Biochemist: The target is a phage gp6-like head-tail connector protein from Staphylococcaceae, possibly just one domain, and the binder is a nanobody.

Target sequence: MSQLSTQVQEILKANGIEITNEQLSLFELEVNSLLDAVLYHTSNDFSIYKNEEGVIIYPYAVSKFIASVIEYYERPEVKKGLKARSMGTVSYTFKDNDGYIPDYLLGILEPFKLRKKAKFHVFK

Starting nanobody: QVQLVESGGGLVRPGGSLRLSCAASGSLSSFRVVGWYRQAPGKQRELVARIIGGSVTEYADSVKGRFTISRDNAKNAVYLQMNSLKPEDTAVYYCNAIRGILDKEEYWGQGTQVTVSS

Where is the site?

Structural biologist: It covers helical surfaces around target Leu26, Glu30 and Glu74, plus nearby loops. Numbering is sequential along each chain, without an antibody scheme. All structures and binding effects here are computed, not measured.

Biochemist: Binder Arg32, in CDR1, forms a salt bridge with target Glu30 and rests against Tyr73. Gly54, in CDR2, has no steady contact. Rate p.Arg32Met/p.Gly54Pro: helps, hurts, or neutral?

Structural biologist: Hurts, by prediction, leaving no reliable pose. Methionine cannot form that salt bridge, though proline could also strain CDR2.

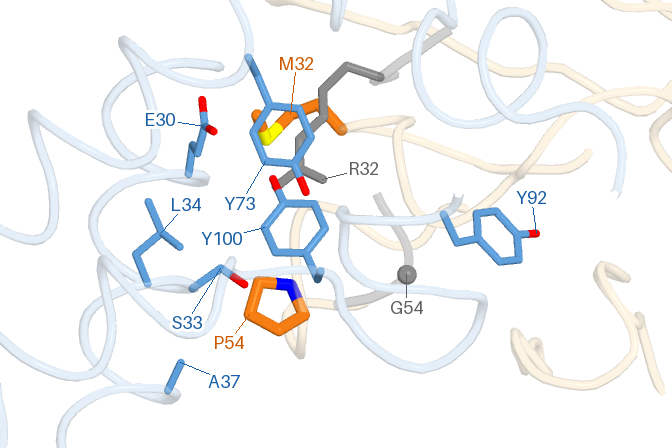
The p.Arg32Met/p.Gly54Pro site near target Glu30 and Tyr73, with old side chains gray, new ones orange and target residues blue. The close-ups each come from a single predicted structure, whose polar contacts are dashed; a bond that most other predictions lack is treated as absent in the text.

Biochemist: Binder Ile52, in CDR2, lies against target Leu29 and Glu30. What's the verdict on p.Arg32Met/p.Ile52Gln?

Structural biologist: Unfavourable, with weaker predicted binding and no dependable pose. Losing arginine's charge or putting a polar group against leucine could explain it.

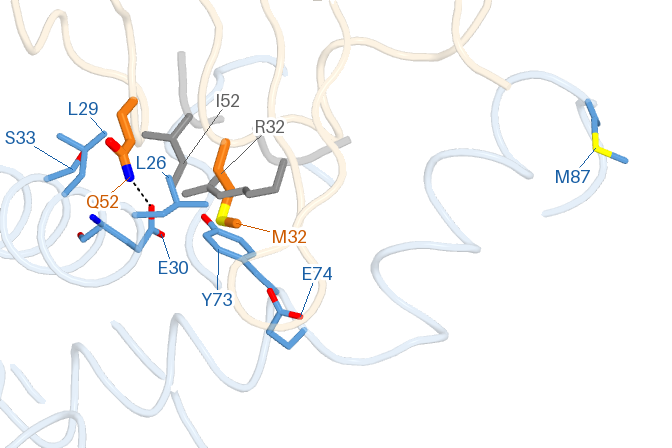
The p.Arg32Met/p.Ile52Gln swaps near target Leu29, Glu30 and Tyr73.

Biochemist: In CDR3, Leu102 touches target Ile17, Ile19 and Glu74, while Asp103 pairs with target Lys79. Is p.Leu102Asp/p.Asp103Ser likely to strengthen binding?

Structural biologist: No, it probably weakens it, and the model cannot place the binder confidently. Removing both a hydrophobic contact and a salt bridge is plausibly costly.

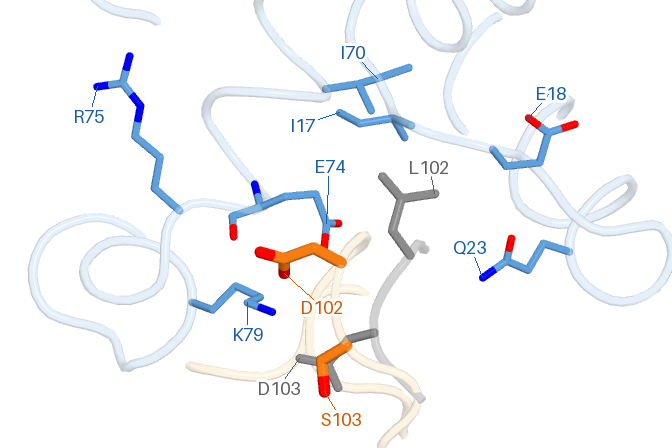
The p.Leu102Asp/p.Asp103Ser mutant laid onto the earlier pose, near target Ile17, Glu74 and Lys79.

Biochemist: Binder Ser55, in CDR2, has no stable contact. Is p.Arg32Ser/p.Ser55His a poorer binder than the best design so far?

Structural biologist: Yes, it's predicted to be poorer, with an uncertain pose. Serine lacks the reach and charge for target Glu30, although histidine may contribute.

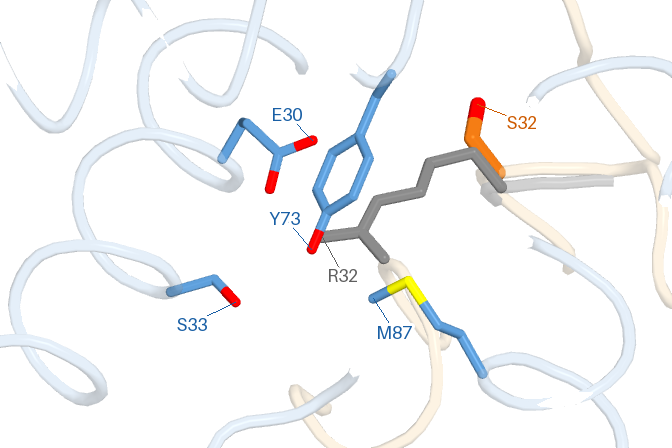
The p.Arg32Ser swap laid onto the earlier pose, near target Glu30 and Tyr73.

Biochemist: In CDR3, Gly100 grazes target Glu74 and Lys104 touches nothing consistently. Does p.Gly100Ser/p.Lys104Glu help or hurt?

Structural biologist: It's predicted to help, and both swaps carry forward. Ser100 meets target Tyr73 and hydrogen-bonds to Glu74, while binder Leu102 leaves Ile17. Glu104 stays out of steady contact. The new bond is a plausible cause, but neither swap is isolated.

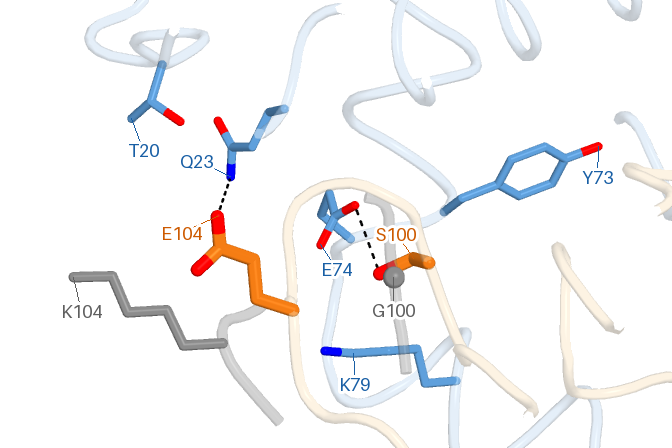
The p.Gly100Ser/p.Lys104Glu site near target Tyr73, Glu74 and Lys79.

Biochemist: Binder Gly54 now bonds through its backbone to target Asp98, as Leu102 does to Glu74. Your verdict on p.Gly54Gln/p.Leu102Ile?

Structural biologist: Very unfavourable for predicted binding. Gln54 touches target Asp98 and Gly99 without that bond. Ile102's backbone switches to target Gln23, and binder Asp103 nears the like-charged Glu74. Altered loop geometry may be responsible.

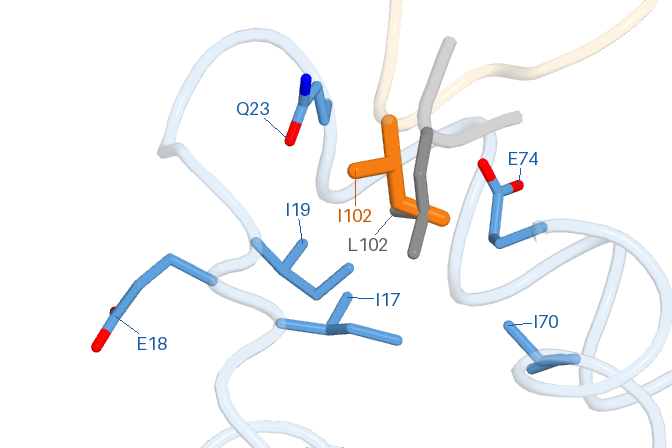
The p.Leu102Ile swap near target Ile17, Ile19, Gln23 and Glu74.

Biochemist: Back to binder Ile52, against target Leu29 and Glu30. Is p.Ile52Val likely to strengthen binding?

Structural biologist: Yes, likely, and it's kept. Valine retains those contacts and gains a backbone hydrogen bond to target Ser33. Binder Glu58 also reaches target Leu29. A smaller hydrophobic side chain may let CDR2 settle closer.

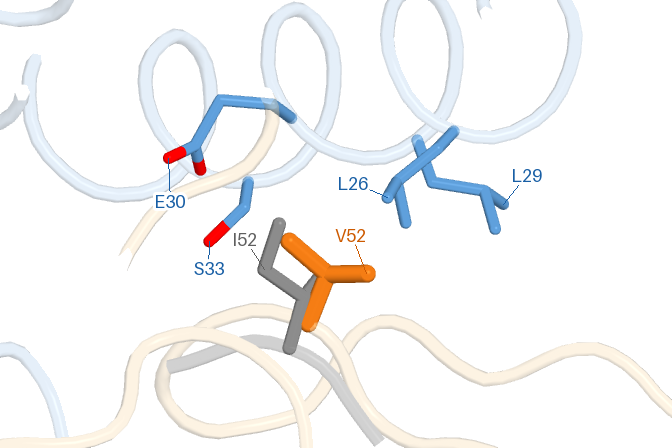
The p.Ile52Val swap near target Leu29, Glu30 and Ser33.

Biochemist: Binder Arg32 now also bonds to target Ser33 and the Asp98 backbone, and Asp103 still pairs with target Lys79. Is p.Arg32Lys/p.Asp103Asn a poorer binder?

Structural biologist: Yes, far poorer in the prediction, with no trustworthy pose. Lysine keeps the charge but lacks arginine's branched hydrogen-bonding group, and asparagine cannot form a salt bridge. Either could matter.

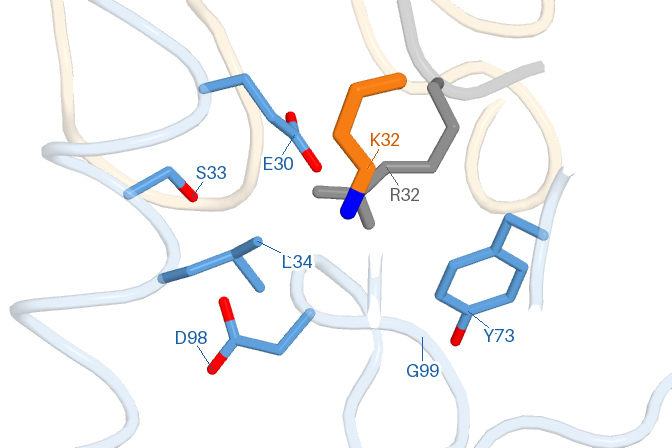
The p.Arg32Lys swap near target Glu30, Ser33 and Asp98.

Biochemist: Binder Ser55 skims target Asp36 and Lys95, and Ser100 bonds to target Glu74. How do you rate p.Ser55Asp/p.Ser100Leu?

Structural biologist: It hurts predicted binding. Leu100 reaches target Leu82 but loses the hydrogen bond, while Asp55 sits near target Asp36. The lost bond and charge repulsion probably outweigh the added packing.

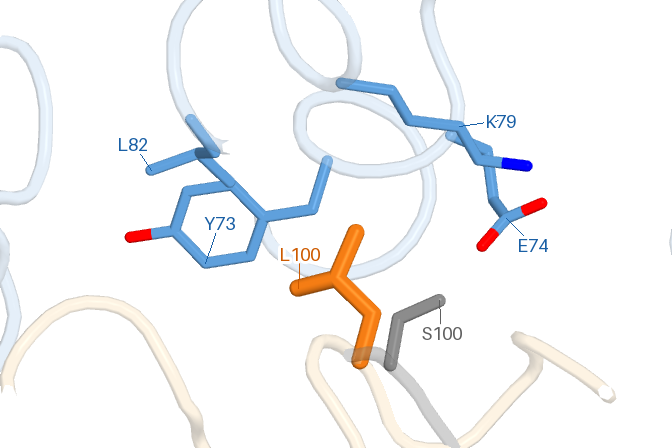
The p.Ser100Leu swap near target Tyr73, Glu74, Lys79 and Leu82.

Biochemist: Arg99, in CDR3, lies against target Lys79 and bonds to its backbone. What's the verdict on p.Ser55Asn/p.Arg99Asp?

Structural biologist: Unfavourable, with much weaker predicted binding. Asn55 only brushes target Asp36. Asp99 gains a salt bridge to target Lys83, but the backbone bond disappears, as do binder bonds to Ser33 and Asn97. The new pairing apparently cannot compensate.

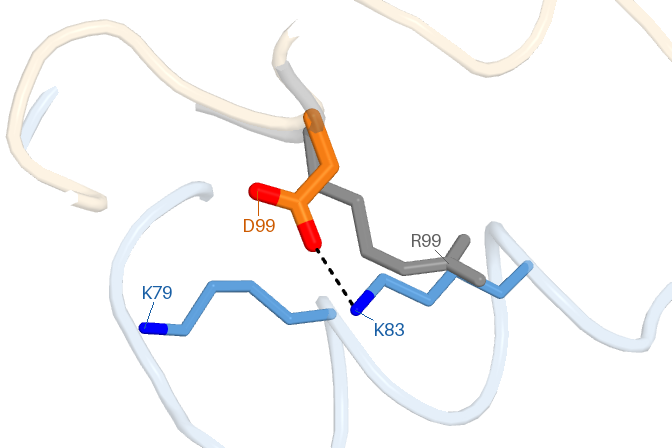
The p.Arg99Asp swap near target Lys79 and Lys83.

Biochemist: Val33, in CDR1, contacts target Leu26, and Thr57, in CDR2, grazes target Leu29. Is p.Val33Leu/p.Thr57Ser likely to strengthen binding?

Structural biologist: No, it probably weakens it greatly. Leu33 still meets Leu26 and Ser57 has no steady contact, but the pose shifts, breaking bonds to target Ser25 and Asp98. Leucine's extra bulk may displace the binder, though serine could contribute.

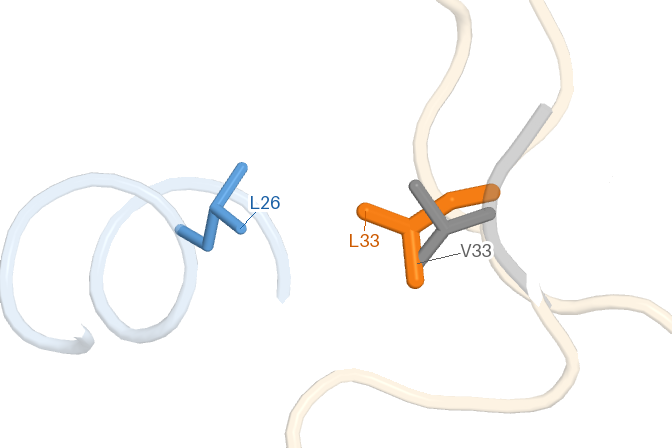
The p.Val33Leu swap beside target Leu26.

Biochemist: Gly53, in CDR2, lightly touches target Ser33, Asn97 and Asp98, near binder Arg32's bonds. Is p.Arg32Ala/p.Gly53Thr a poorer binder?

Structural biologist: Yes, much poorer by computation, and no convincing pose emerges. Alanine cannot make arginine's side-chain bonds, and threonine may crowd the target loop.

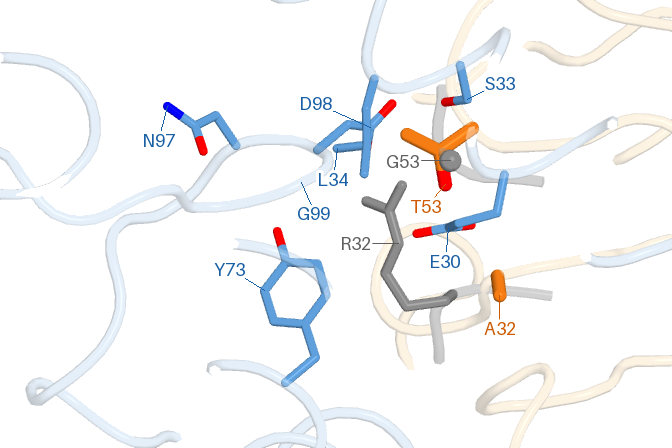
The p.Arg32Ala/p.Gly53Thr swaps near target Glu30, Ser33, Asn97 and Asp98.

Biochemist: Ile101, in CDR3, nestles against target Leu26, Phe27 and Glu30, with a backbone bond to Glu74. Rate p.Thr57Pro/p.Ile101Pro.

Structural biologist: It's predicted to hurt badly, leaving the pose unresolved. Proline has no backbone NH to donate and could distort either loop.

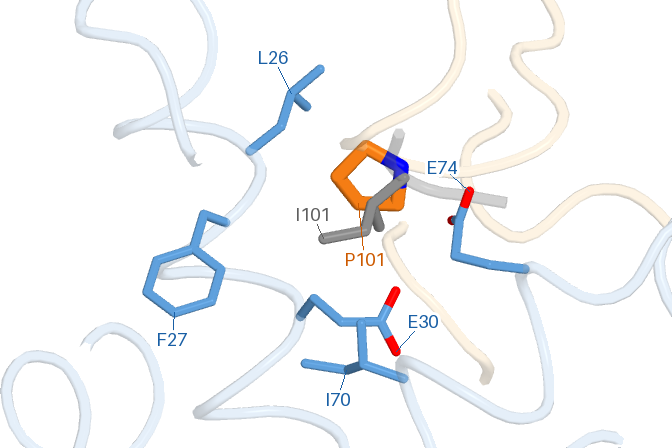
The p.Ile101Pro swap near target Leu26, Phe27, Glu30 and Glu74.

Biochemist: Glu106, in CDR3, makes no lasting target contact. Your verdict on p.Glu106Gln?

Structural biologist: Neutral. Predicted binding is about the same, and the swap isn't kept. Glutamine makes no lasting contact either, so this charge seems unimportant.

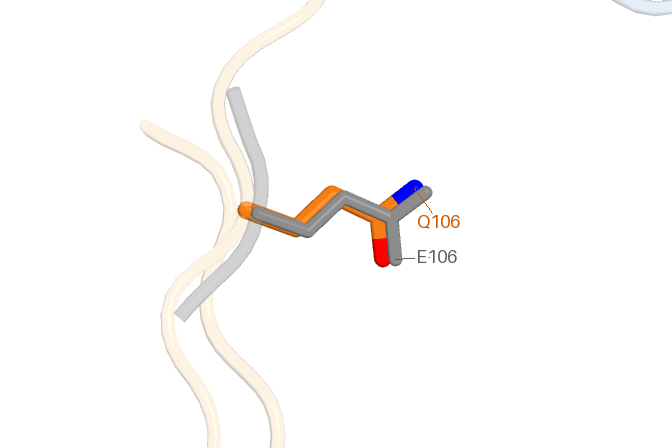
The p.Glu106Gln swap, with no target residue close enough to draw.

Biochemist: Val56, in CDR2, touches target Leu29, Asn32 and Ser33, while Ile98, in CDR3, has no steady contact. Is p.Val56Thr/p.Ile98Leu likely to strengthen binding?

Structural biologist: Yes, likely, and both carry forward. Thr56 stays against Leu29 and hydrogen-bonds to Ser33, while Leu98 brushes target Leu26. Binder Gly54 gains a backbone bond to target Asn97, though binder Val52 and Asn73 lose theirs to the target. Threonine's valine-like shape with a hydroxyl may suit this partly polar spot, but leucine could share the credit.

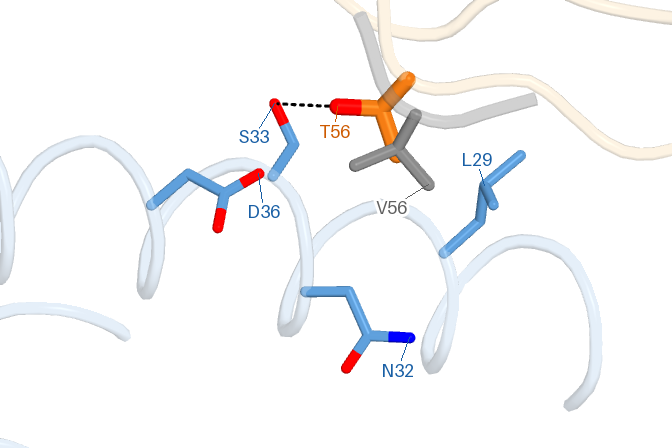
The p.Val56Thr swap near target Leu29, Asn32 and Ser33.

Biochemist: Leu28, in CDR1, lacks steady contacts, like binder Glu106. Is p.Leu28Ile/p.Glu106Gln poorer than the best design so far?

Structural biologist: No, it's predicted to be equivalent, and isn't adopted. Neither new residue engages the target, which probably explains it.

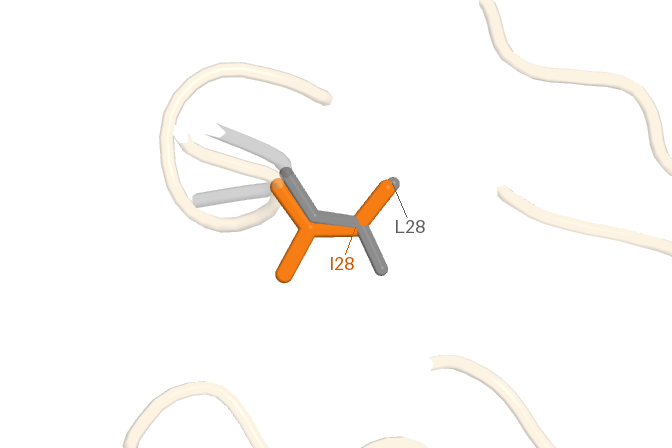
The p.Leu28Ile swap, with no target residue within drawing range.

Biochemist: Binder Ser100 bonds to target Glu74, and Leu102 touches target Ile19, Gln23 and Glu74. Does p.Ser100Gly/p.Leu102Phe help or hurt?

Structural biologist: It sharply hurts predicted binding. Phe102 additionally reaches target Ile17 and Ile70, but both positions lose their hydrogen bonds to Glu74. Broader packing seems a poor substitute.

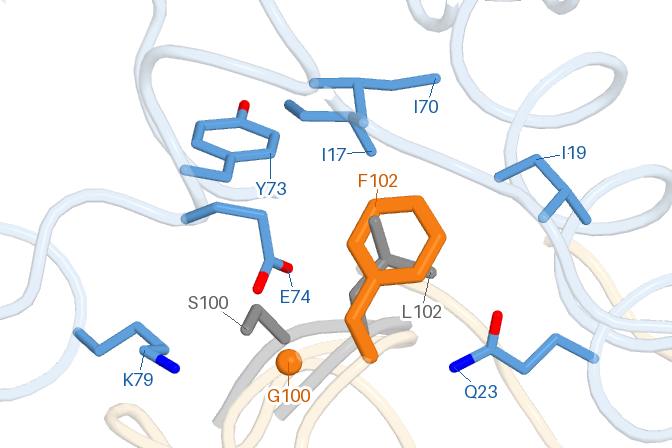
The p.Ser100Gly/p.Leu102Phe swaps near target Ile17, Ile19, Ile70 and Glu74.

Biochemist: Which design comes out best?

Structural biologist: The one carrying p.Ile52Val/p.Val56Thr/p.Ile98Leu/p.Gly100Ser/p.Lys104Glu. It's predicted to bind far better than the start, with a confidently modelled interface.

Final sequence: QVQLVESGGGLVRPGGSLRLSCAASGSLSSFRVVGWYRQAPGKQRELVARIVGGSTTEYADSVKGRFTISRDNAKNAVYLQMNSLKPEDTAVYYCNALRSILDEEEYWGQGTQVTVSS

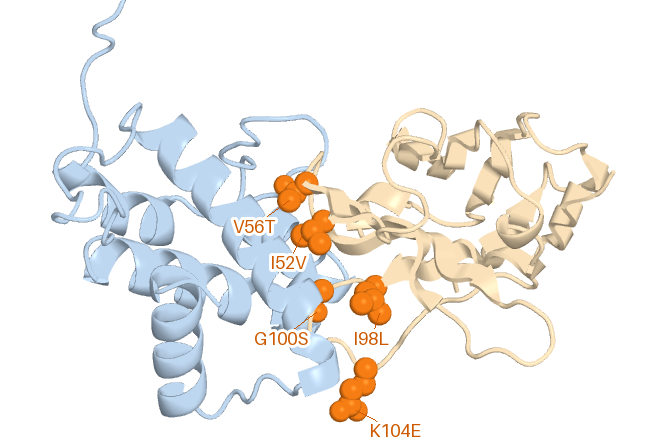
The final complex, with the target pale blue, the binder pale orange and side chains that differ from the start as orange spheres.

Biochemist: So what does this target want?

Structural biologist: The predictions favor hydrophobic packing surrounded by well-placed polar bonds. Binder Val33, Val52 and Ile101 cover the patch formed by target Leu26, Phe27 and Leu29, and Leu102 meets target Ile19. Binder Arg32 pairs with target Glu30, while binder Arg99 and Asp103 hold target Lys79. Small hydroxyl side chains suit binder positions 56 and 100, facing target Ser33 and Glu74, and glycine suits 54, beside the target's Asn97 loop.

They argue against replacing Arg32, enlarging Val33, putting proline in the contact loops, placing an acid near target Asp36, or trading Glu74 hydrogen bonds for bulk. Most of that rests on paired swaps, so individual contributions remain inferences.